Client: The target is an F420H(2)-dependent quinone reductase from Mycobacteriaceae: MSSAVVTPELLLVSTGAKTGRRRTTPLTYFTDGDRAVVVASNYGGSRHPAWYYNVLANPRVTISAGGYTGTFVGHEASGAERDRLWNLAKSFIPSYADYERLAGGRTIPVLTFTETD

The starting minibinder is: EKADWRRAMNESDLEQLVEIIKEVLEEYEKNPEDFEEDPEALIQFLKRVKERIEDPELKKEVEELIQKFEKRRKQ

The two are predicted to dock like this:
């Protein structure tokens, strides 16, 4: 039953941590329960991507996915939860294991986004 | 309602995302100093969307949008 699957993407609108300006970033995501999960891989680069810092500074973001646009709150996963979600991410997107190696000791952050009322 | 964003995207969903990107470009053209988007990420996203679209009219629309962002990359 397994087949090649096009990985879904969302548009994240975050607030620039230094400028306060909107930044729209297309990101690959997967779901875990009611949460959208996004990995801050930066393609294995040595620094975290700008959107990661933006979300930490201003966790309330707008996400557009398919026919839906709404407000979500971002949260950085830690400990066992982060490790579980990271392993799940690698199972969906095997290239993330390569990015982990290329990141040169940088722990790749895993963020969850929960829709807010 | 809250499950809509978790389903597999269909062509209508892709069309809606394209419309959001058009709005992003329009806001950039109005207030370029307030816009700090990375045009390369948006270009690559649009190229991936174009590959998934079956409707030739929507494909043409996406290609025009890609070209507009490619012009901005050179500036």
């Amino acid at each position: 039953m397994s087949s090649a699957v096009v990985t879904p993407e969302l548009l994240l609108v975050s607030t620039g941590a230094k400028t306060g300006r909107r930044r729209t970033t297309p990101l690959t995501y997967f779901t875990d329960g009611d949460r959208a999960v996004v990995v801050a891989s930066n393609y294995g680069g040595s620094r975290h991507p700008a959107w990661y810092y933006n979300v930490l500074a201003n966790p309330r973001v707008t996400i557009s996915a398919g026919g839906y646009t709404g407000t979500f709150v971002g949260h950085e996963a830690s400990g066992a939860e982060r490790d579980r979600l990271w392993n799940l991410a690698k199972s969906f997107i095997p290239s993330y294991a390569d990015y982990e190696r290329l990141a040169g000791g940088r722990t790749i952050p895993v963020l969850t986004f929960t829709e807010t009322d | 309602e809250k499950a809509d964003w978790r389903r597999a995207m269909n062509e209508s969903d892709l069309e809606q995302l394209v419309e959001i990107i058009k709005e992003v470009l329009e806001e950039y053209e109005k207030n370029p100093e307030d816009f700090e988007e990375d045009p390369e990420a948006l270009i690559q996203f649009l190229k991936r969307v174009k590959e998934r679209i079956e409707d030739p009219e929507l494909k043409k629309e996406v290609e025009e949008l890609i070209q507009k962002f490619e012009k901005r990359r050179k500036q």

Where does it sit?

Consultant: Mostly across the target's strands. The binder's Trp5 nestles among target residues including Tyr29, Tyr68 and Phe72, while its first and third helices cover target Leu11, Thr24 and Pro26. Salt bridges reach target Glu9, Arg21 and Asp34. All structures and binding outcomes here are computed predictions, not measurements.

Client: Trial 1 mutates the binder's glutamate 1, aspartate 13 and glutamine 16 to tyrosine, and glutamate 36 to glutamine. What happens?

Consultant: It comes out behind the start in the prediction. Positions 13 and 16 originally skim target Gly67, position 36 grazes target Arg23, and position 1 is free. The variant cannot be placed reliably, and no single mutation can be blamed.

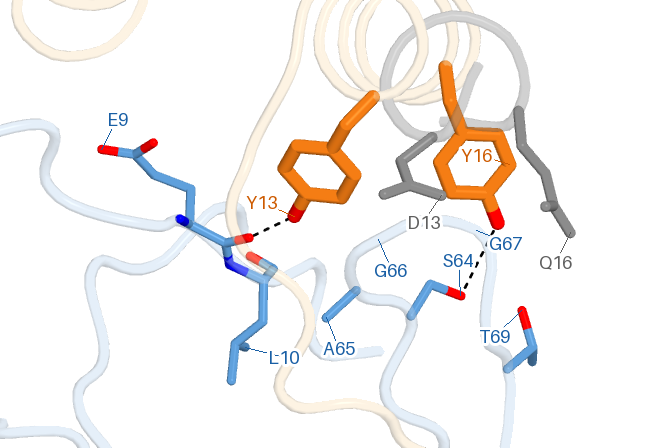
Aspartate 13 and glutamine 16 to tyrosine near target Gly66 and Gly67, with old side chains gray, new ones orange and target residues blue. The close-ups each come from a single predicted structure, whose polar contacts are dashed; the description keeps to bonds found in a majority of the models.

Client: And trial 2, methionine 9 to proline?

Consultant: Computed binding goes up, making this the best design so far. This loop residue eases off target Gly66, while binder Glu27 gains a salt bridge to target Arg22. Proline may help by stiffening the loop.

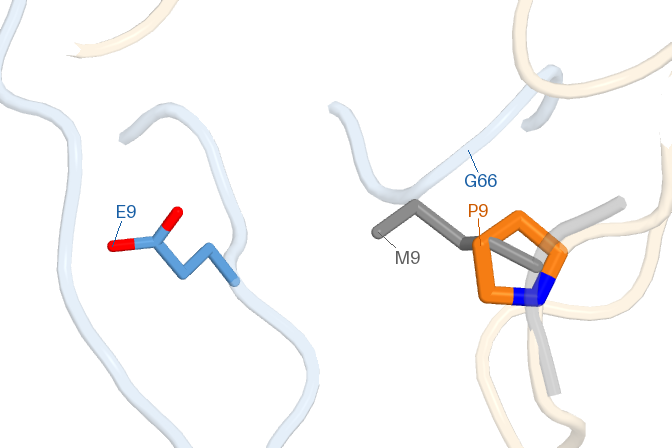
Methionine 9 to proline beside target Glu9 and Gly66.

Client: Keeping Pro9, what about trial 3, aspartate 13 to tyrosine alone?

Consultant: It is predicted to be damaging. Asp13 rests against target Gly66, and with tyrosine no dependable pose emerges. The ring may be too bulky for this loop.

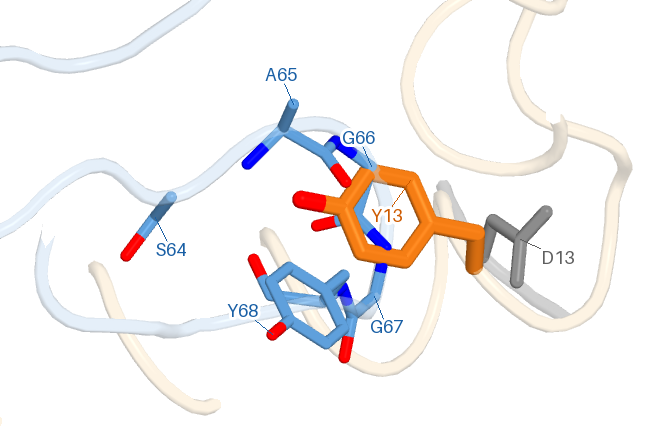
Aspartate 13 to tyrosine, overlaid on the earlier pose near target Gly66 and Gly67.

Client: Trial 4 changes leucine 42 to proline.

Consultant: That is predicted to be tolerated, with no real gain, so leucine stays. In the third helix, Leu42 lies against target Thr24 and Pro26; proline only brushes the latter. The binder shifts, and new salt bridges to target Arg21 may compensate.

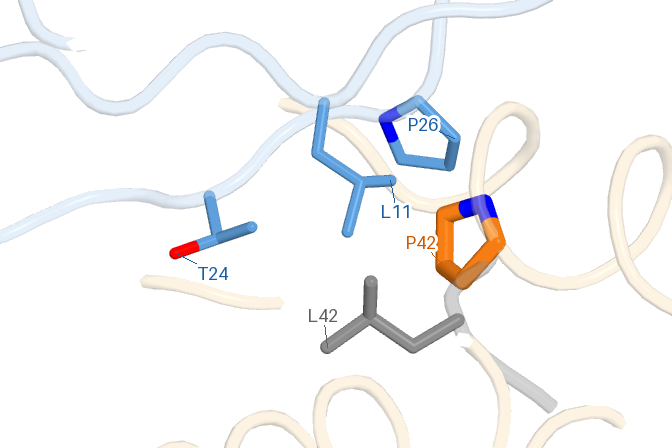
Leucine 42 to proline near target Leu11, Thr24 and Pro26.

Client: Trial 5 combines arginine 6 to aspartate, glutamine 16 to glutamate, glutamate 33 to arginine and glutamate 37 to phenylalanine.

Consultant: This variant is less likely to bind, by the model, and its placement is uncertain. It removes Glu37's salt bridge to target Arg23 and puts positive charge near target Arg21. Either could hurt, but neither is isolated.

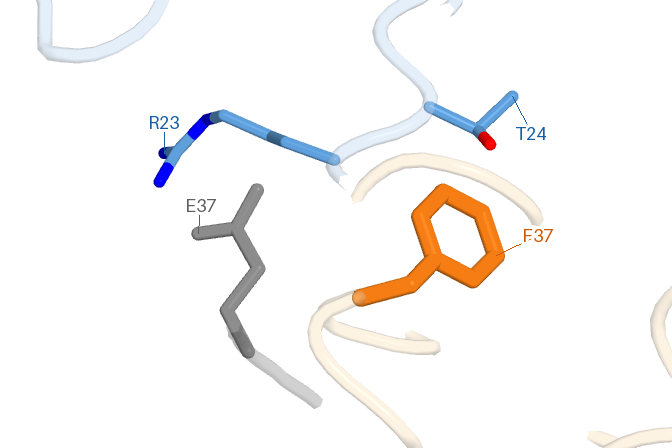
Glutamate 37 to phenylalanine, overlaid on the earlier pose beside target Arg23 and Thr24.

Client: Trial 6 takes glutamate 27 to lysine, phenylalanine 35 to alanine, alanine 41 to valine and leucine 42 to proline.

Consultant: Computed binding goes down. In a shifted pose, Val41 reaches target Tyr43, but positions 27 and 35 both let go of target Arg22. Losing an acid and a ring beside that arginine plausibly contributes.

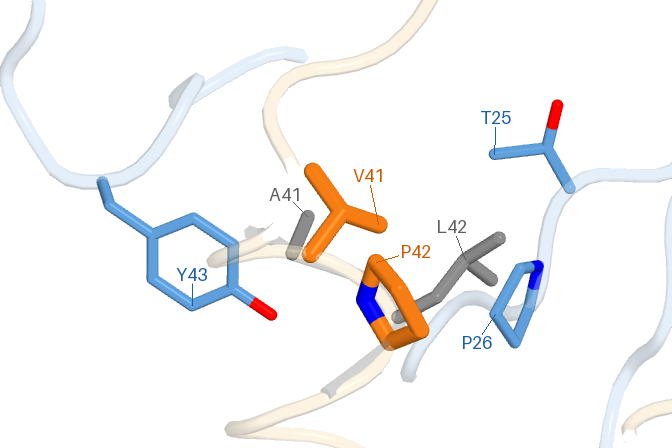
Alanine 41 to valine and leucine 42 to proline near target Pro26 and Tyr43, with the old binder superimposed.

Client: What about trial 7, isoleucine 21 to glutamate?

Consultant: It is expected to reduce affinity sharply, and no reliable pose remains. Ile21, in the first helix, only grazes target Leu11, so the cost may come from placing charge in greasy surroundings, perhaps the binder's own core.

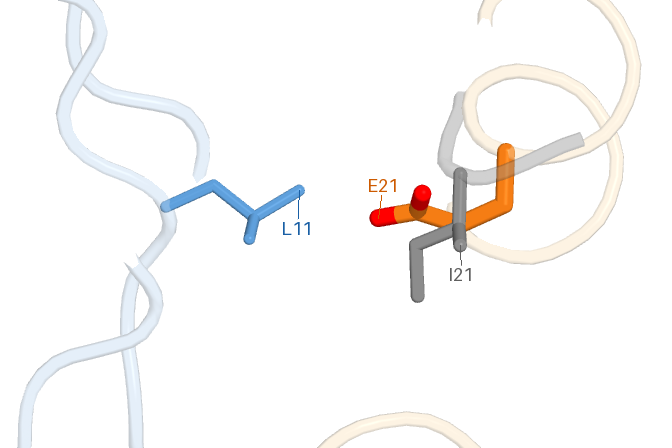
Isoleucine 21 to glutamate, overlaid on the earlier pose beside target Leu11.

Client: Trial 8 has glutamate 36 to lysine, leucine 42 to isoleucine, glutamate 51 to alanine and glutamate 64 to lysine.

Consultant: The prediction is about level, and nothing is kept. Lys36 still touches target Arg23 but forfeits the salt bridge; a new one between binder Asp34 and target Arg21 may offset that. Positions 51 and 64 lie off the interface.

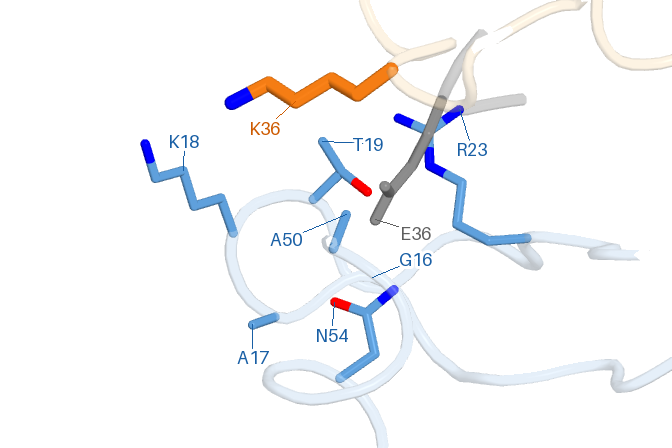
Glutamate 36 to lysine near target Thr19, Arg23 and Asn54.

Client: Trial 9 makes glutamine 16 to histidine, glutamate 27 to aspartate, glutamate 36 to tyrosine and glutamate 37 to tryptophan.

Consultant: Together they come out behind in the prediction. His16 settles against target Gly67, but the other positions lose their salt bridges to target Arg22 and Arg23, suggesting that this patch prefers acids that can reach it.

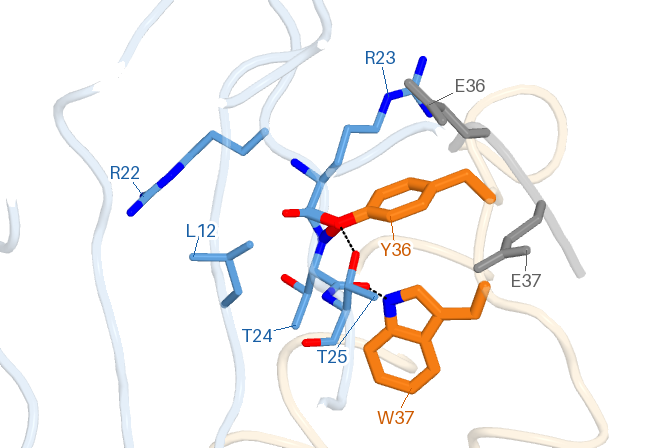
Glutamate 36 to tyrosine and glutamate 37 to tryptophan near target Arg22 and Arg23, with the old binder superimposed.

Client: And trial 10, leucine 17 to aspartate?

Consultant: Computed binding goes up greatly, and Asp17 joins Pro9 in the best design so far. Leu17 lies on target Leu11, whereas aspartate has no stable partner. The binder repositions, bringing its Pro9, Gln16 and Ile20 against target Phe92, Gly66 and Glu9, respectively. The benefit therefore seems indirect: removing a hydrophobic contact from the first helix may permit a better overall fit.

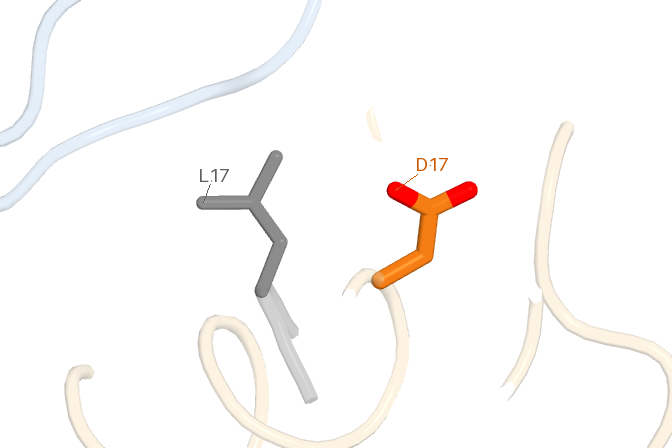
Leucine 17 to aspartate, with the old binder laid onto the new pose.

Client: Trial 11 brings aspartate 34 to proline, glutamate 40 to arginine, alanine 41 to lysine and phenylalanine 45 to asparagine.

Consultant: The set is predicted to be severely damaging, leaving no trustworthy pose. Binder Asp34 pairs its backbone with target Thr24, which proline could disrupt. Asparagine cannot match Phe45's broad surface against target Glu9 and Pro26, and positive charges arrive near target Tyr43. Their separate effects are unknown.

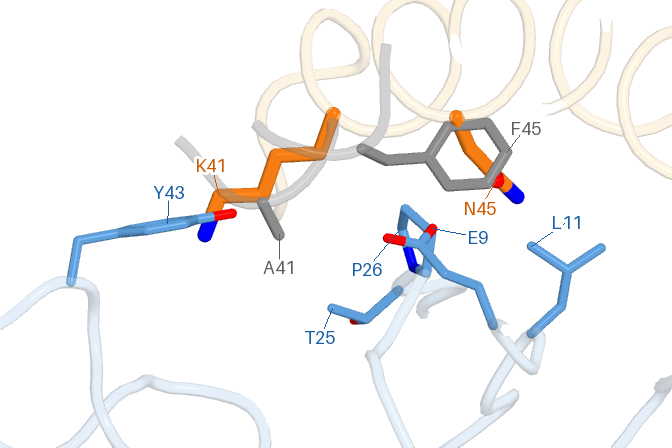
Phenylalanine 45 to asparagine and alanine 41 to lysine near target Glu9, Pro26 and Tyr43.

Client: How does trial 12, glutamine 16 to histidine, fare?

Consultant: It falls far behind in the prediction. Histidine trades packing against target Gly66 for a hydrogen bond to target Thr69. The binder moves, separating its Pro9 from target Phe92 and its Ile20 from target Glu9 and Leu10, apparently a poor exchange.

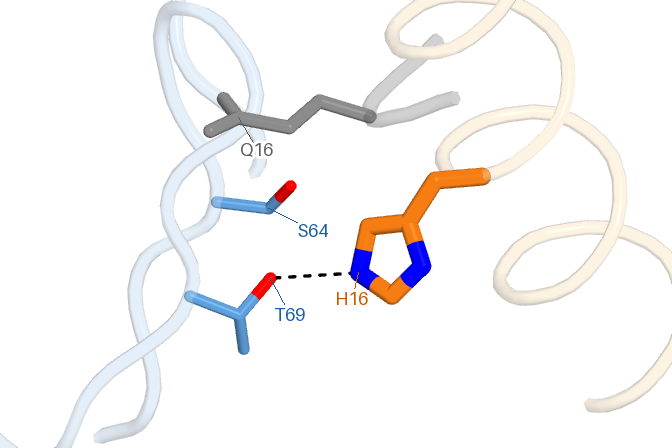
Glutamine 16 to histidine near target Ser64 and Thr69, with the old binder superimposed.

Client: Trial 13 is phenylalanine 35 to proline.

Consultant: Binding becomes less likely, by the model. The ring covers target Thr24 and Pro26, while proline holds neither and the pose changes. Lost packing and a distorted second helix are both plausible causes.

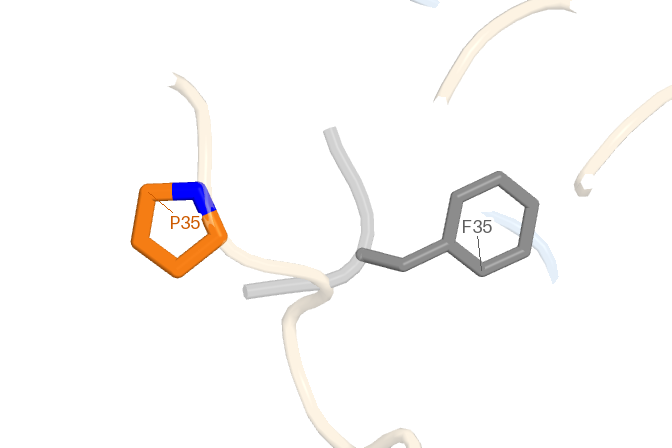
Phenylalanine 35 to proline, with the old binder laid onto the new pose.

Client: And trial 14, leucine 42 to isoleucine alone?

Consultant: That is expected to reduce affinity. Isoleucine sits more snugly on target Pro26, yet the binder shifts, losing the contacts of Pro9 with target Phe92 and Gln16 with target Gly66. Closer local packing may cost the wider fit.

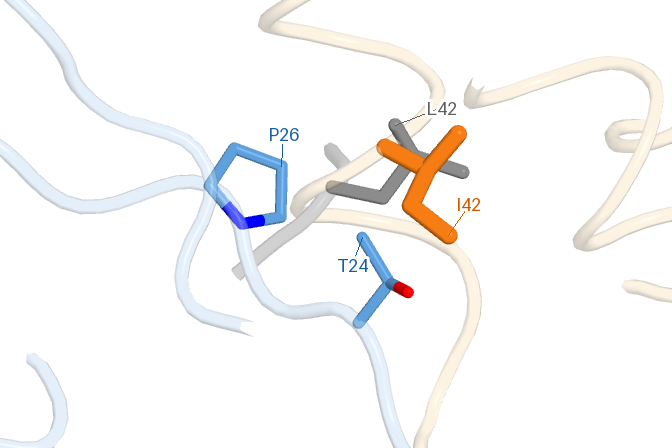
Leucine 42 to isoleucine beside target Thr24 and Pro26.

Client: Trial 15 changes isoleucine 20 to valine.

Consultant: Computed binding drops steeply. Valine meets target Leu11 instead of Glu9 and Leu10, and binder Glu23 loses its hydrogen bond to target Ser64. Isoleucine's extra carbon may keep the first helix in position.

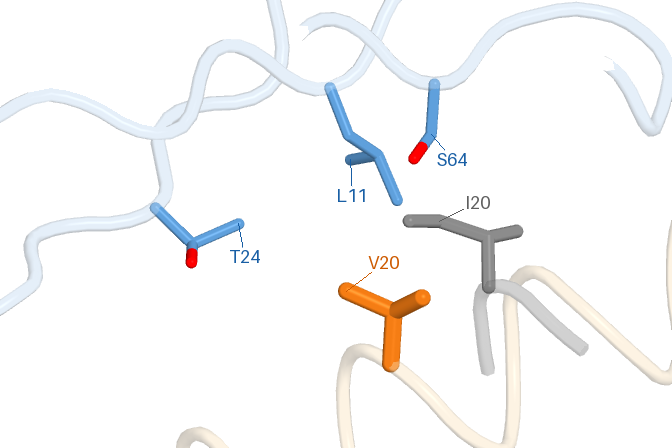
Isoleucine 20 to valine near target Leu11, Thr24 and Ser64, with the old binder superimposed.

Client: What of trial 16, glutamine 44 to leucine?

Consultant: It is much less likely to bind, by the model. Both side chains lie against target Tyr43, so the local contact does not explain it. Farther away, binder Pro9 loses target Phe92, and binder Ile20 loses target Glu9 and Leu10.

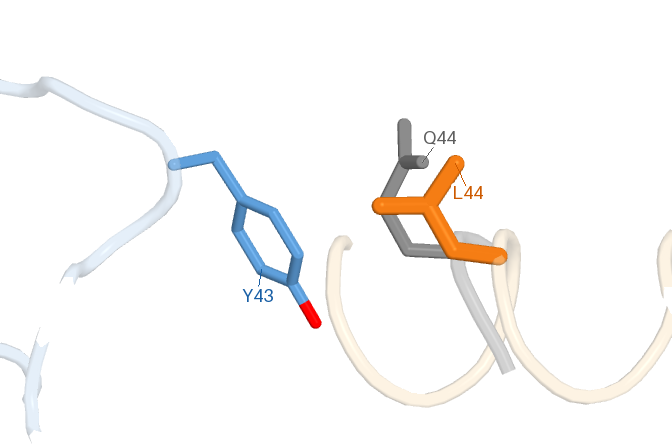
Glutamine 44 to leucine beside target Tyr43.

Client: Trial 17 combines glutamate 1 to serine, lysine 2 to arginine, isoleucine 21 to leucine and aspartate 34 to tyrosine.

Consultant: The combination is predicted to be advantageous and is kept. Tyr34 gives up the salt bridge to target Arg22 but still leans on it and retains the backbone bond to target Thr24. Ser1 and Arg2 brush target Tyr68, Leu21 stays off the interface, and binder Asp17 gains a hydrogen bond to the backbone of target Glu9. No mutation can take sole credit.

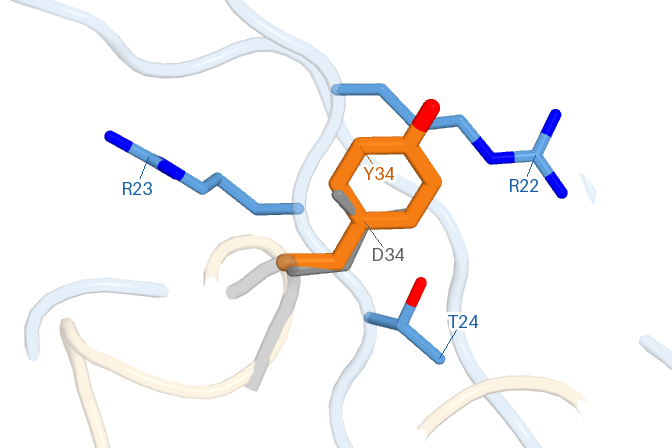
Aspartate 34 to tyrosine beside target Arg22, Arg23 and Thr24.

Client: Which design is best overall?

Consultant: The one from trial 17, far ahead of the start in the prediction and with a confidently modelled interface: SRADWRRAPNESDLEQDVEILKEVLEEYEKNPEYFEEDPEALIQFLKRVKERIEDPELKKEVEELIQKFEKRRKQ

It carries Ser1, Arg2, Pro9, Asp17, Leu21 and Tyr34.

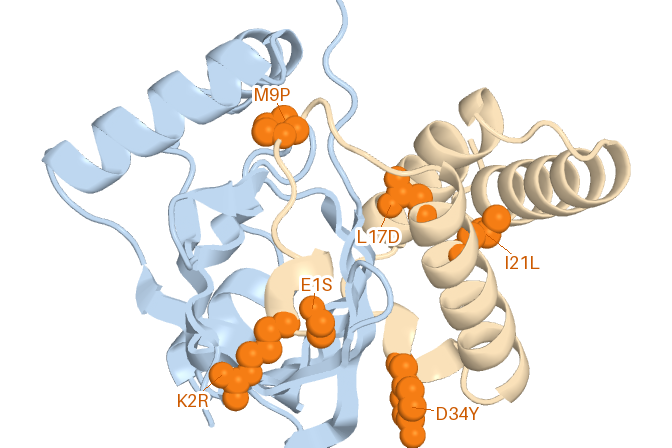
The final complex, with the target pale blue, the binder pale orange and side chains changed from the start as orange spheres.

Client: So what does this target want from a binder?

Consultant: The predictions favor aromatic anchors: Trp5 among target Tyr68 and Phe72, and Phe35 and Phe45 around target Pro26. They also favor complementary charges, with Glu36 and Glu37 facing target Arg23 and Arg48 facing target Glu9. Trp5 and Arg48 are never mutated, so their case rests on contacts alone, and Glu36 appears replaceable in the earlier pose.

The clearest predicted gains on the binder are proline at 9 and aspartate at 17. The resulting fit favors Gln16, Ile20, Leu42 and Gln44, with the backbone at 34 bonded to target Thr24.

The predictions argue against tyrosine at 13, glutamate at 21, proline at 35 and stripping several acids from around the target's arginines. Even conservative swaps deserve caution: every single mutation that parts binder Pro9 from target Phe92 lowers computed binding, including those that gain a contact of their own.